Sequence variants of a minibinder against an RNase A-like domain

The starting design was a 90-residue minibinder that sat with its second helix and first strand against an RNase A-like domain-containing protein from Enterobacterales. All structures and mutation effects described here were inferred by computation, and none was measured.

Target sequence: MPPPELHERIIQSKGVLDLSGSFSSLEIAEAAISQALHNNREWIKLWAASKPRHNMTISYDVGKTVGYVVQKGSNTTYKATKIRVALKYQTYNNKPYYIITSFPDK

Starting binder: MTREELEARLEELAPEIMRLARKSKAAAKAVMVEMMDVADENGFEIEADGNRFRLSKDLGNGESLPYEVAFNGDEDEDGKTPPITVRFLN

This is the structural model for those sequences.
Amino acid sequence: MPPPELHERIIQSKGVLDLSGSFSSLEIAEAAISQALHNNREWIKLWAASKPRHNMTISYDVGKTVGYVVQKGSNTTYKATKIRVALKYQTYNNKPYYIITSFPDK
Amino acid sequence: MTREELEARLEELAPEIMRLARKSKAAAKAVMVEMMDVADENGFEIEADGNRFRLSKDLGNGESLPYEVAFNGDEDEDGKTPPITVRFLN
Repeated sequence: MPPPELHERIIQSKGVLDLSGSFSSLEIAEAAISQALHNNREWIKLWAASKPRHNMTISYDVGKTVGYVVQKGSNTTYKATKIRVALKYQTYNNKPYYIITSFPDK
Repeated sequence: MTREELEARLEELAPEIMRLARKSKAAAKAVMVEMMDVADENGFEIEADGNRFRLSKDLGNGESLPYEVAFNGDEDEDGKTPPITVRFLN
């Protein structure tokens, strides 16, 4: 049996070609993601009602440092106050979506 | 659908949403769902940031052509800013 896929402990940037982001801690990541989902709850509801085939990305500015972003091929590190959360429309556990990934963003 | 055709379609839907918002939030939201469905049918994803959402589509070179629909919500004074605006972002 393959080991369980553990996506919650691996929060990494994959959708941005030139950037890679890392949260300062799991607790900070969970709080930031929760705030982002709440801030966008009406858009998420409308998006889910359209039964979309394409993903939704939400952006949220926490207003304080939640992690760091490194441009690939560079030594430049940026403090990040923003995050992105990617959602896929799929009914799971009483919700019409699940979180694909999340990361700090510049 | 071309970008220009999608923009024209969104420009048709936006005034309808604004008119309906004066009468029924549920009716306005239903037209918003139609707007989102049209975008999805044409391969656009939605990017939202609380106050607005944008429509984007991967053009195969790592860039997107975002379209923005802003949910202004709490227009107060003069009432000159409608609750929804549609525009193309650079």

Binder helix 2 lay along a target helix. Binder K29 formed a salt bridge with target E42, while binder M32, V33 and M36 together covered target W43, L46, W47, A49 and S50. Farther along, binder D40 reached into the target loop of P52, R53 and H54. Binder strand 1 paired with a target strand, with backbone hydrogen bonds from I46 and A48 to target T57 and S59. Binder A48, G50, F53 and F71 gathered around target W43. Each round was built on and compared with the best design so far, called the baseline.

1. The mutation D40→S changed the helix 2 aspartate that rested on target P52, formed a salt bridge with R53 and hydrogen-bonded to H54 and the loop backbone. Predicted affinity was far lower, and the starting design remained the baseline. The variant could not be placed reliably on the target, so no new contacts could be read. Serine was probably too short to replace a carboxylate that accepted several hydrogen bonds at once.

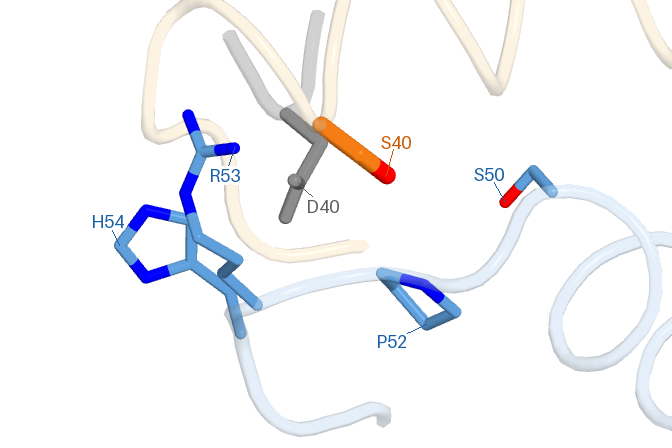
Binder D40→S beside target S50, P52, R53 and H54, with the old side chain in gray, the new one in orange and target residues in blue. Throughout, dashed lines are the polar contacts of just the one model drawn; the text goes by what most predictions agree on, which may be fewer bonds.

2. A48→S added a hydroxyl to a strand 1 alanine that touched target W43 and paired with the backbone of T57 and S59. The change was expected to hurt and was dropped. Serine preserved the pairing and hydrogen-bonded to target N40, but lost the contact with W43. The new polar bond apparently did not repay the loss of a small nonpolar group against the ring.

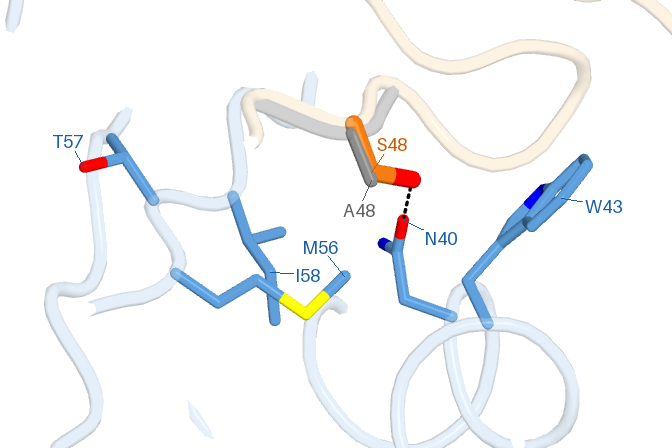
Binder A48→S among target N40, W43, M56, T57 and I58.

3. In helix 2, D37→S replaced an aspartate that only grazed target S50. This was predicted to strengthen binding, and the variant became the baseline. Serine made equally little contact with S50, so direct contacts did not explain the gain. One possibility was that removing an unpaired charge at the rim made that surface cheaper to take out of water.

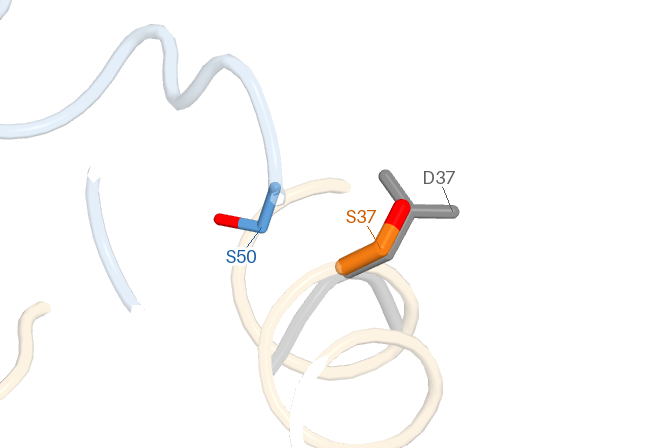
Binder D37→S next to target S50.

4. V69→I/F71→L altered two strand 3 residues, of which V69 had no consistent target contact and F71 leaned on target W43. Predicted affinity was about the same, and neither mutation was kept. L71 still met W43, I69 made no lasting contact, and binder D49 picked up a contact with target S59. In this pairing, an aliphatic side chain seemed an adequate substitute for the ring.

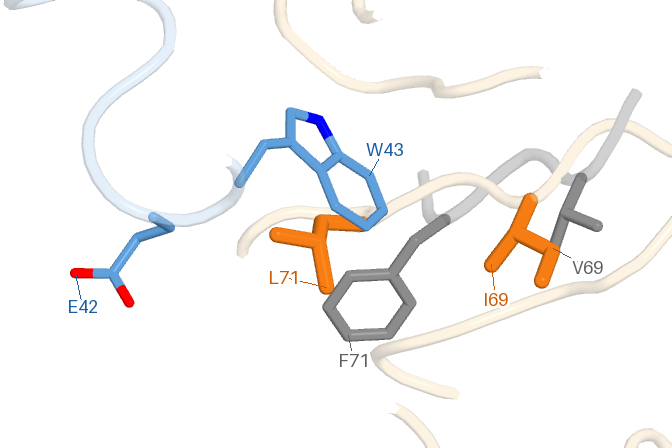
Binder V69→I/F71→L with target E42 and W43.

5. F53→H put a more polar ring in place of the strand 2 phenylalanine lying against target W43. The variant was expected to be a weaker binder and was set aside. Histidine still touched W43, while binder M32 lost its contact with target L46. A ring with nitrogens needing hydrogen-bond partners probably suited this hydrophobic cluster less well.

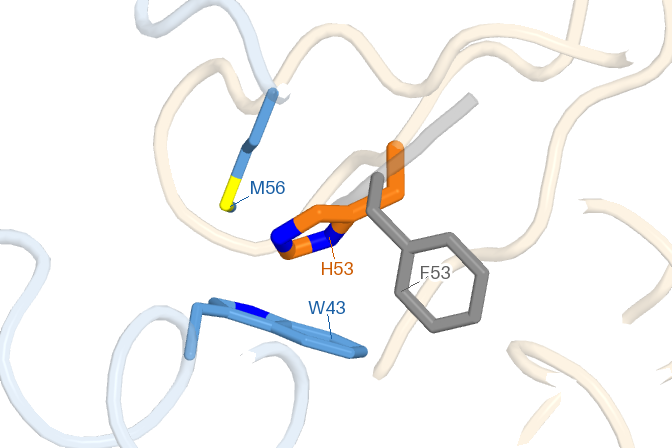
Binder F53→H near target W43 and M56.

6. D40→N exchanged carboxylate for amide at the residue that bonded to the target loop backbone and paired with the charge of target R53. It was predicted to weaken binding, so the aspartate stayed. Asparagine remained against target P52 and hydrogen-bonded to S50, but the salt bridge and the bonds to R53 and H54 were gone. Since the two side chains are nearly the same size, the loop appeared to need the charge and both acceptor oxygens.

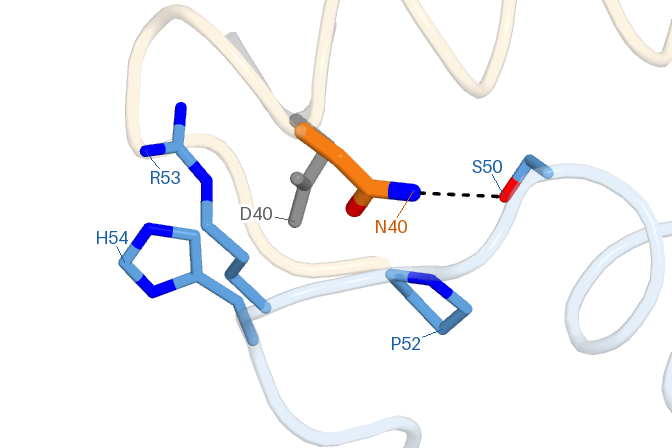
Binder D40→N with target S50, P52, R53 and H54.

7. M32→V/V69→I shortened a helix 2 methionine that touched target L46 and enlarged the strand 3 valine that lacked a regular partner. Together they were expected to make little difference, and the baseline stood. V32 retained the L46 contact and I69 reached target W43, while binder A48 lost its contact with that ring. Gains and losses may have cancelled, though this round could not separate them.

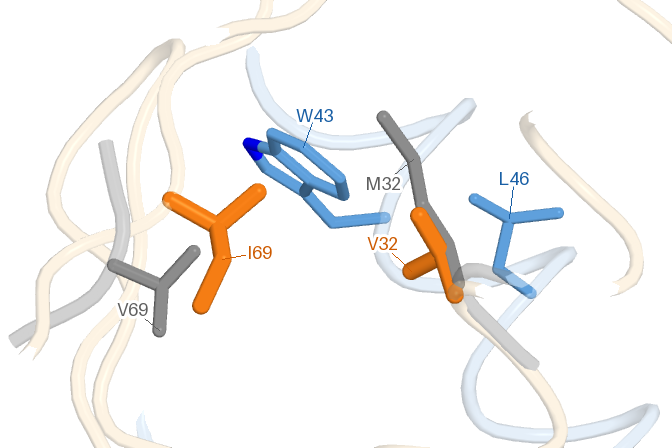
Binder M32→V/V69→I beside target W43 and L46.

8. E47→R reversed the charge of a strand 1 glutamate. It had formed a salt bridge with target R84 in the starting design, but only brushed R84 and T57 in the baseline. Predicted affinity hardly moved, and the mutation was not retained. The arginine sat near the like charge of R84. Binder M32, I46 and D49 gained contacts with target W43, N55 and S59, respectively, while binder E45 lost target H54 and binder G50 lost its bond to target N40. Charge pairing with R84 seemed to contribute little.

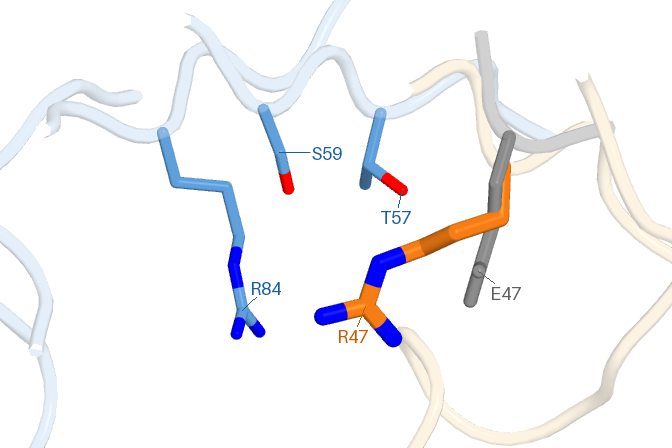
Binder E47→R with target T57, S59 and R84.

9. K29→R/R52→K swapped two basic residues: K29 in helix 2 had paired with target E42 and lain on L46, and R52 in strand 2 had skimmed target W43. The pair was expected neither to help nor to hurt and was left out. Both replacements reproduced the old contacts, presumably because lysine and arginine each offer a positive tip on a long aliphatic stem.

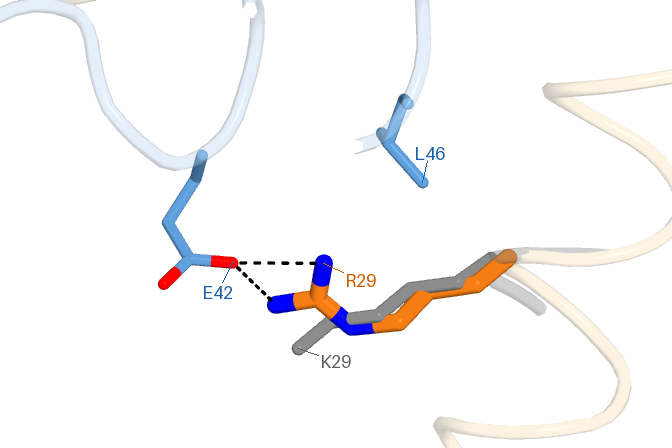
Binder K29→R beside target E42 and L46.

10. E47→N placed a shorter, neutral residue where glutamate lightly touched target T57 and R84. Binding was predicted to be essentially unchanged, and the baseline held. Asparagine hydrogen-bonded to T57. The surrounding gains and losses of round 8 recurred, and binder V33 also lost target L46. One added hydrogen bond at a probably exposed site, where water competes, may have been worth little.

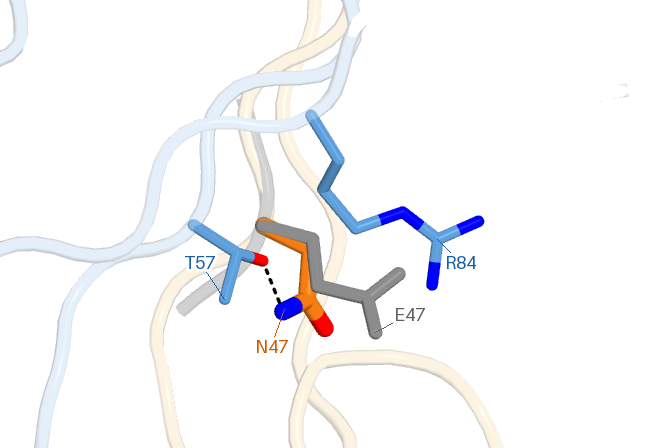
Binder E47→N near target T57 and R84.

11. With E47→K, lysine replaced the same glutamate at the fringe of target T57 and R84. The variant was expected to bind about as well as the baseline and was not adopted. Lysine scarcely reached T57, and binder M32 gained a contact with target W43. Acidic, neutral and basic residues had now performed alike, suggesting that this side chain carried little of the interface.

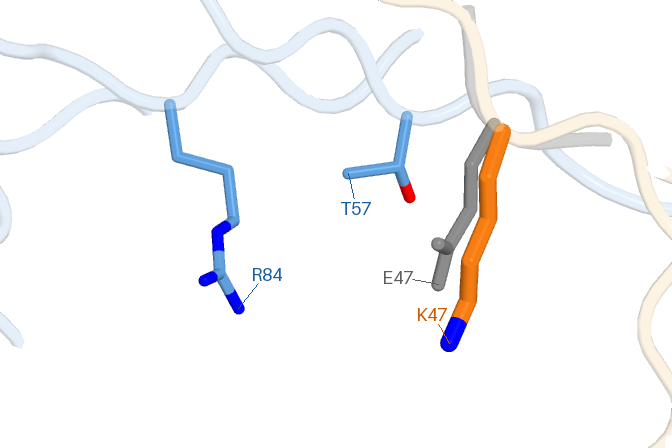
Binder E47→K near target T57 and R84.

12. A48→L/E75→H enlarged the strand-paired alanine beside target W43 and changed a loop glutamate with no stable target contact. Predicted affinity was lower, and both were discarded. Leucine kept the pairing and touched target N40, W43 and I58, and binder M32, E47 and D49 gained contacts. However, binder G50 lost its backbone bonds to target N40 and W43, and binder I46 came off target W47. The bulk of leucine may have wedged the surfaces apart, although an effect of H75 could not be excluded.

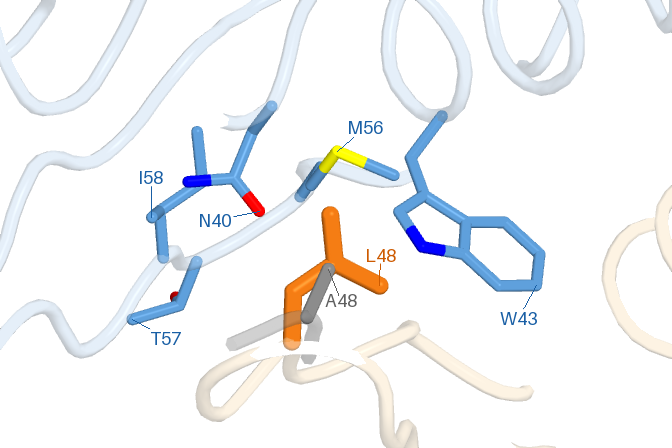
Binder A48→L among target N40, W43, M56, T57 and I58.

13. N51→M introduced a hydrophobic side chain at a loop position in marginal contact with target W43. No real change in binding was predicted, so asparagine remained. Methionine made the same glancing contact, and the position probably offered it little surface to bury.

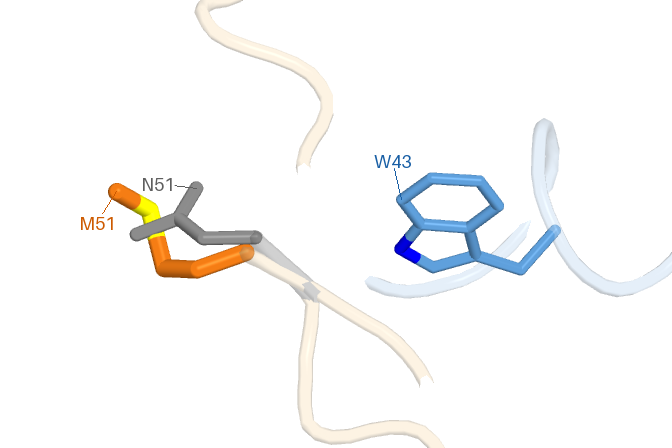
Binder N51→M next to target W43.

14. D40→Y/F53→K replaced both the aspartate bonded to the target loop and the phenylalanine on target W43. The result was expected to be a far weaker binder and was not pursued. No dependable arrangement of the complex emerged. Tyrosine could not supply the carboxylate, and lysine would have brought charge into a nonpolar cluster. Both were plausible causes given the earlier single mutations, but their shares were unknown.

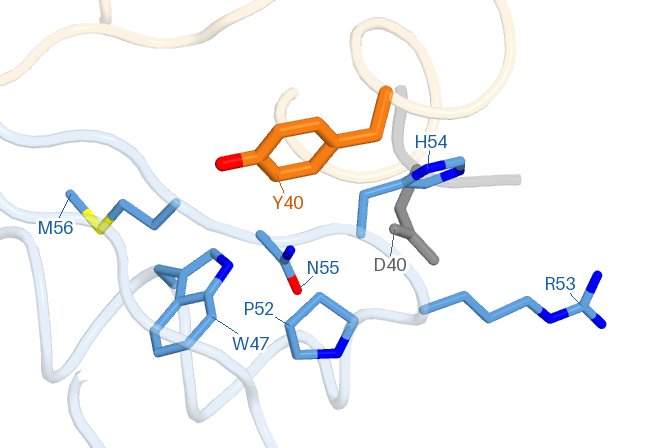
Binder D40→Y with target W47, P52, R53, H54, N55 and M56.

15. V33→R/D49→Q changed a helix 2 valine nestled against target L46, A49 and S50, and a strand 1 aspartate just reaching target N39, N40 and S59. The combination was expected to hurt, and the baseline was kept. R33 held only the A49 contact, while Q49 lay against S59. Binder M32 shifted from target L46 to W43, and binder E45 and G50 lost contacts with target H54 and N40, respectively. Poorer cover of the target helix by a long, charged residue was a likely cause, though the arginine was not tested alone.

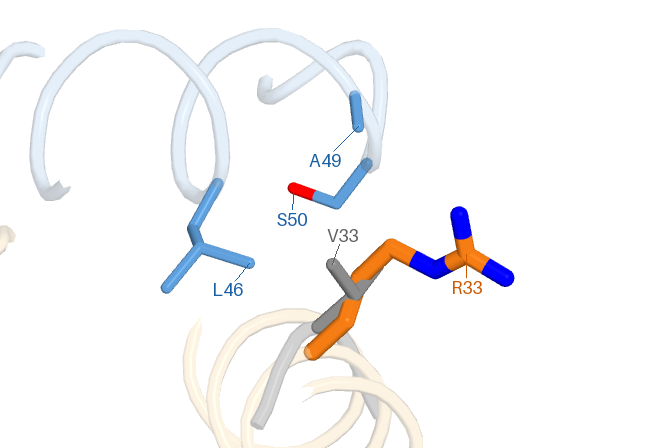
Binder V33→R beside target L46, A49 and S50.

16. I46→V trimmed one carbon from the strand 1 isoleucine that contacted target W47 and M56 and paired with the T57 backbone. Predicted affinity stayed level, and the mutation was not carried forward. Valine kept all these interactions, so the extra carbon appeared dispensable.

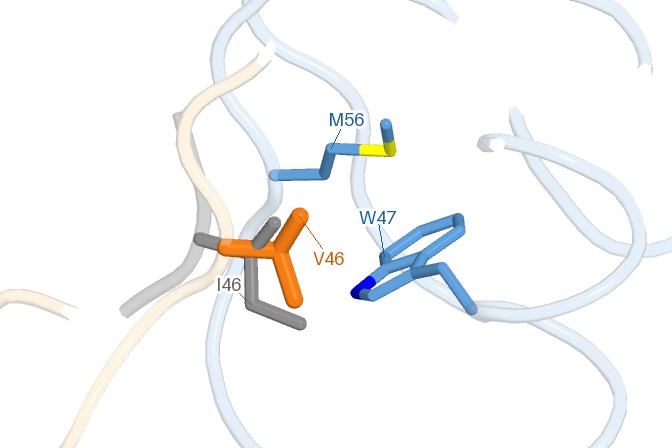
Binder I46→V with target W47 and M56.

17. I46→L/V69→I moved the branch point of the side chain facing target W47 and M56, and lengthened the strand 3 valine that had no persistent contact. This was predicted to strengthen binding greatly, and both mutations joined S37 in the baseline. L46 kept the backbone bond to target T57 but no longer packed against W47 or M56, while I69 reached W43. Binder E47 hydrogen-bonded to target S59, and binder A48 and D49 engaged target N40. Binder M32 and E45 lost their packing on target L46 and H54, respectively. The strand may have settled into a better overall fit. V69→I had appeared in two neutral pairs, which suggested a role for the leucine, but neither mutation was tried alone.

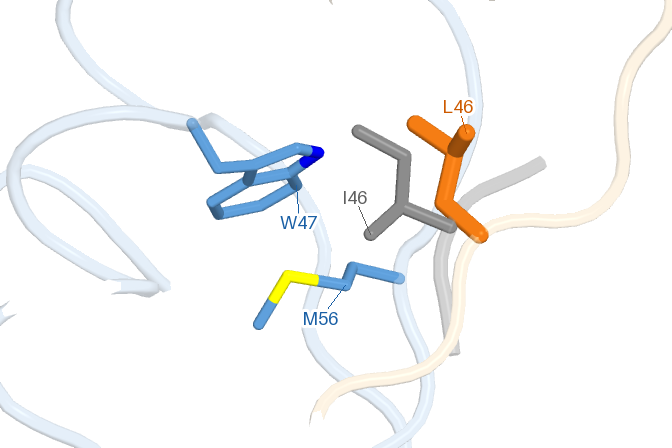
Binder I46→L with target W47 and M56.

18. M32→V, this time alone, shortened a methionine that now only skirted target W43 and L46. Predicted affinity was lower, and methionine was retained. Valine made similarly faint contacts, which left the loss unexplained. Its poorer helix propensity may have mattered, in which case the neutral result of round 7 could have reflected compensation by I69 or the different background.

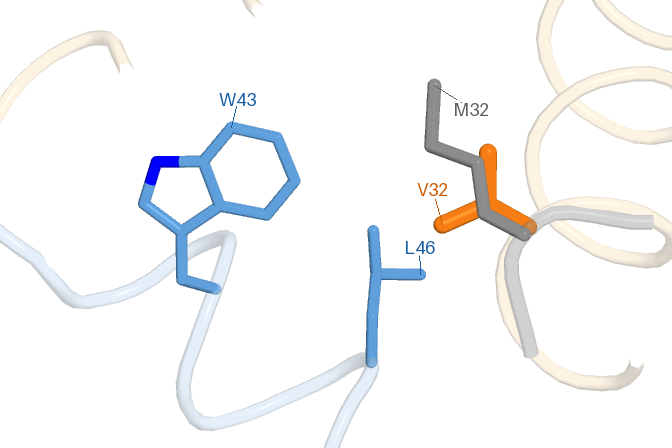
Binder M32→V near target W43 and L46.

The best design overall came from round 17 and carried D37→S/I46→L/V69→I. Its predicted affinity was far higher than that of the starting design, and its interface was modelled with confidence.

Final binder: MTREELEARLEELAPEIMRLARKSKAAAKAVMVEMMSVADENGFELEADGNRFRLSKDLGNGESLPYEIAFNGDEDEDGKTPPITVRFLN

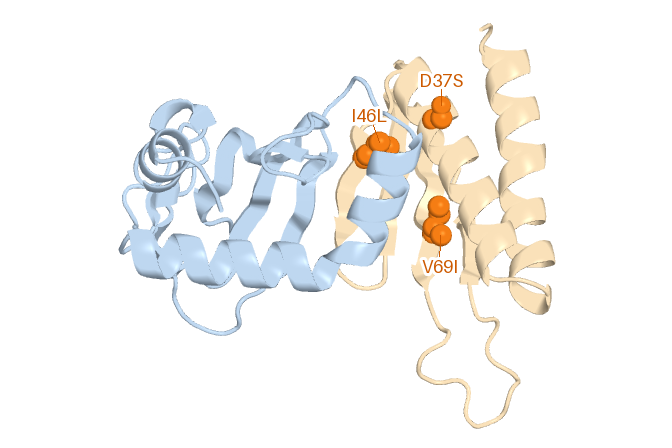
The whole final complex, with the target in pale blue, the binder in pale orange and the side chains changed by D37→S/I46→L/V69→I as orange spheres.

Taken together, the predictions favored a binder that held the target's P52 to H54 loop with an aspartate at position 40, paired strand 1 with the backbone of target T57 and S59, and surrounded target W43 with nonpolar side chains. In the best design these were binder M36, A48, F53, I69 and F71. Alanine was preferred at 48 and phenylalanine at 53. Along the target helix, the favored design kept a basic residue at binder position 29 facing target E42, a compact valine at 33 and methionine at 32. Serine was preferred to aspartate at 37, and leucine at 46 with isoleucine at 69 was favored as a pair. Binder positions 47, 51, 52 and 71 tolerated the replacements tried.

The predictions argued most strongly against removing the carboxylate at binder position 40, and also against polar residues at 48 or 53. Bulk at 48 and a long, charged residue at 33 looked unfavorable too, though that evidence came only from paired mutations. An added contact was no guarantee of higher predicted affinity, especially when it came at the cost of packing or backbone hydrogen bonds around target W43.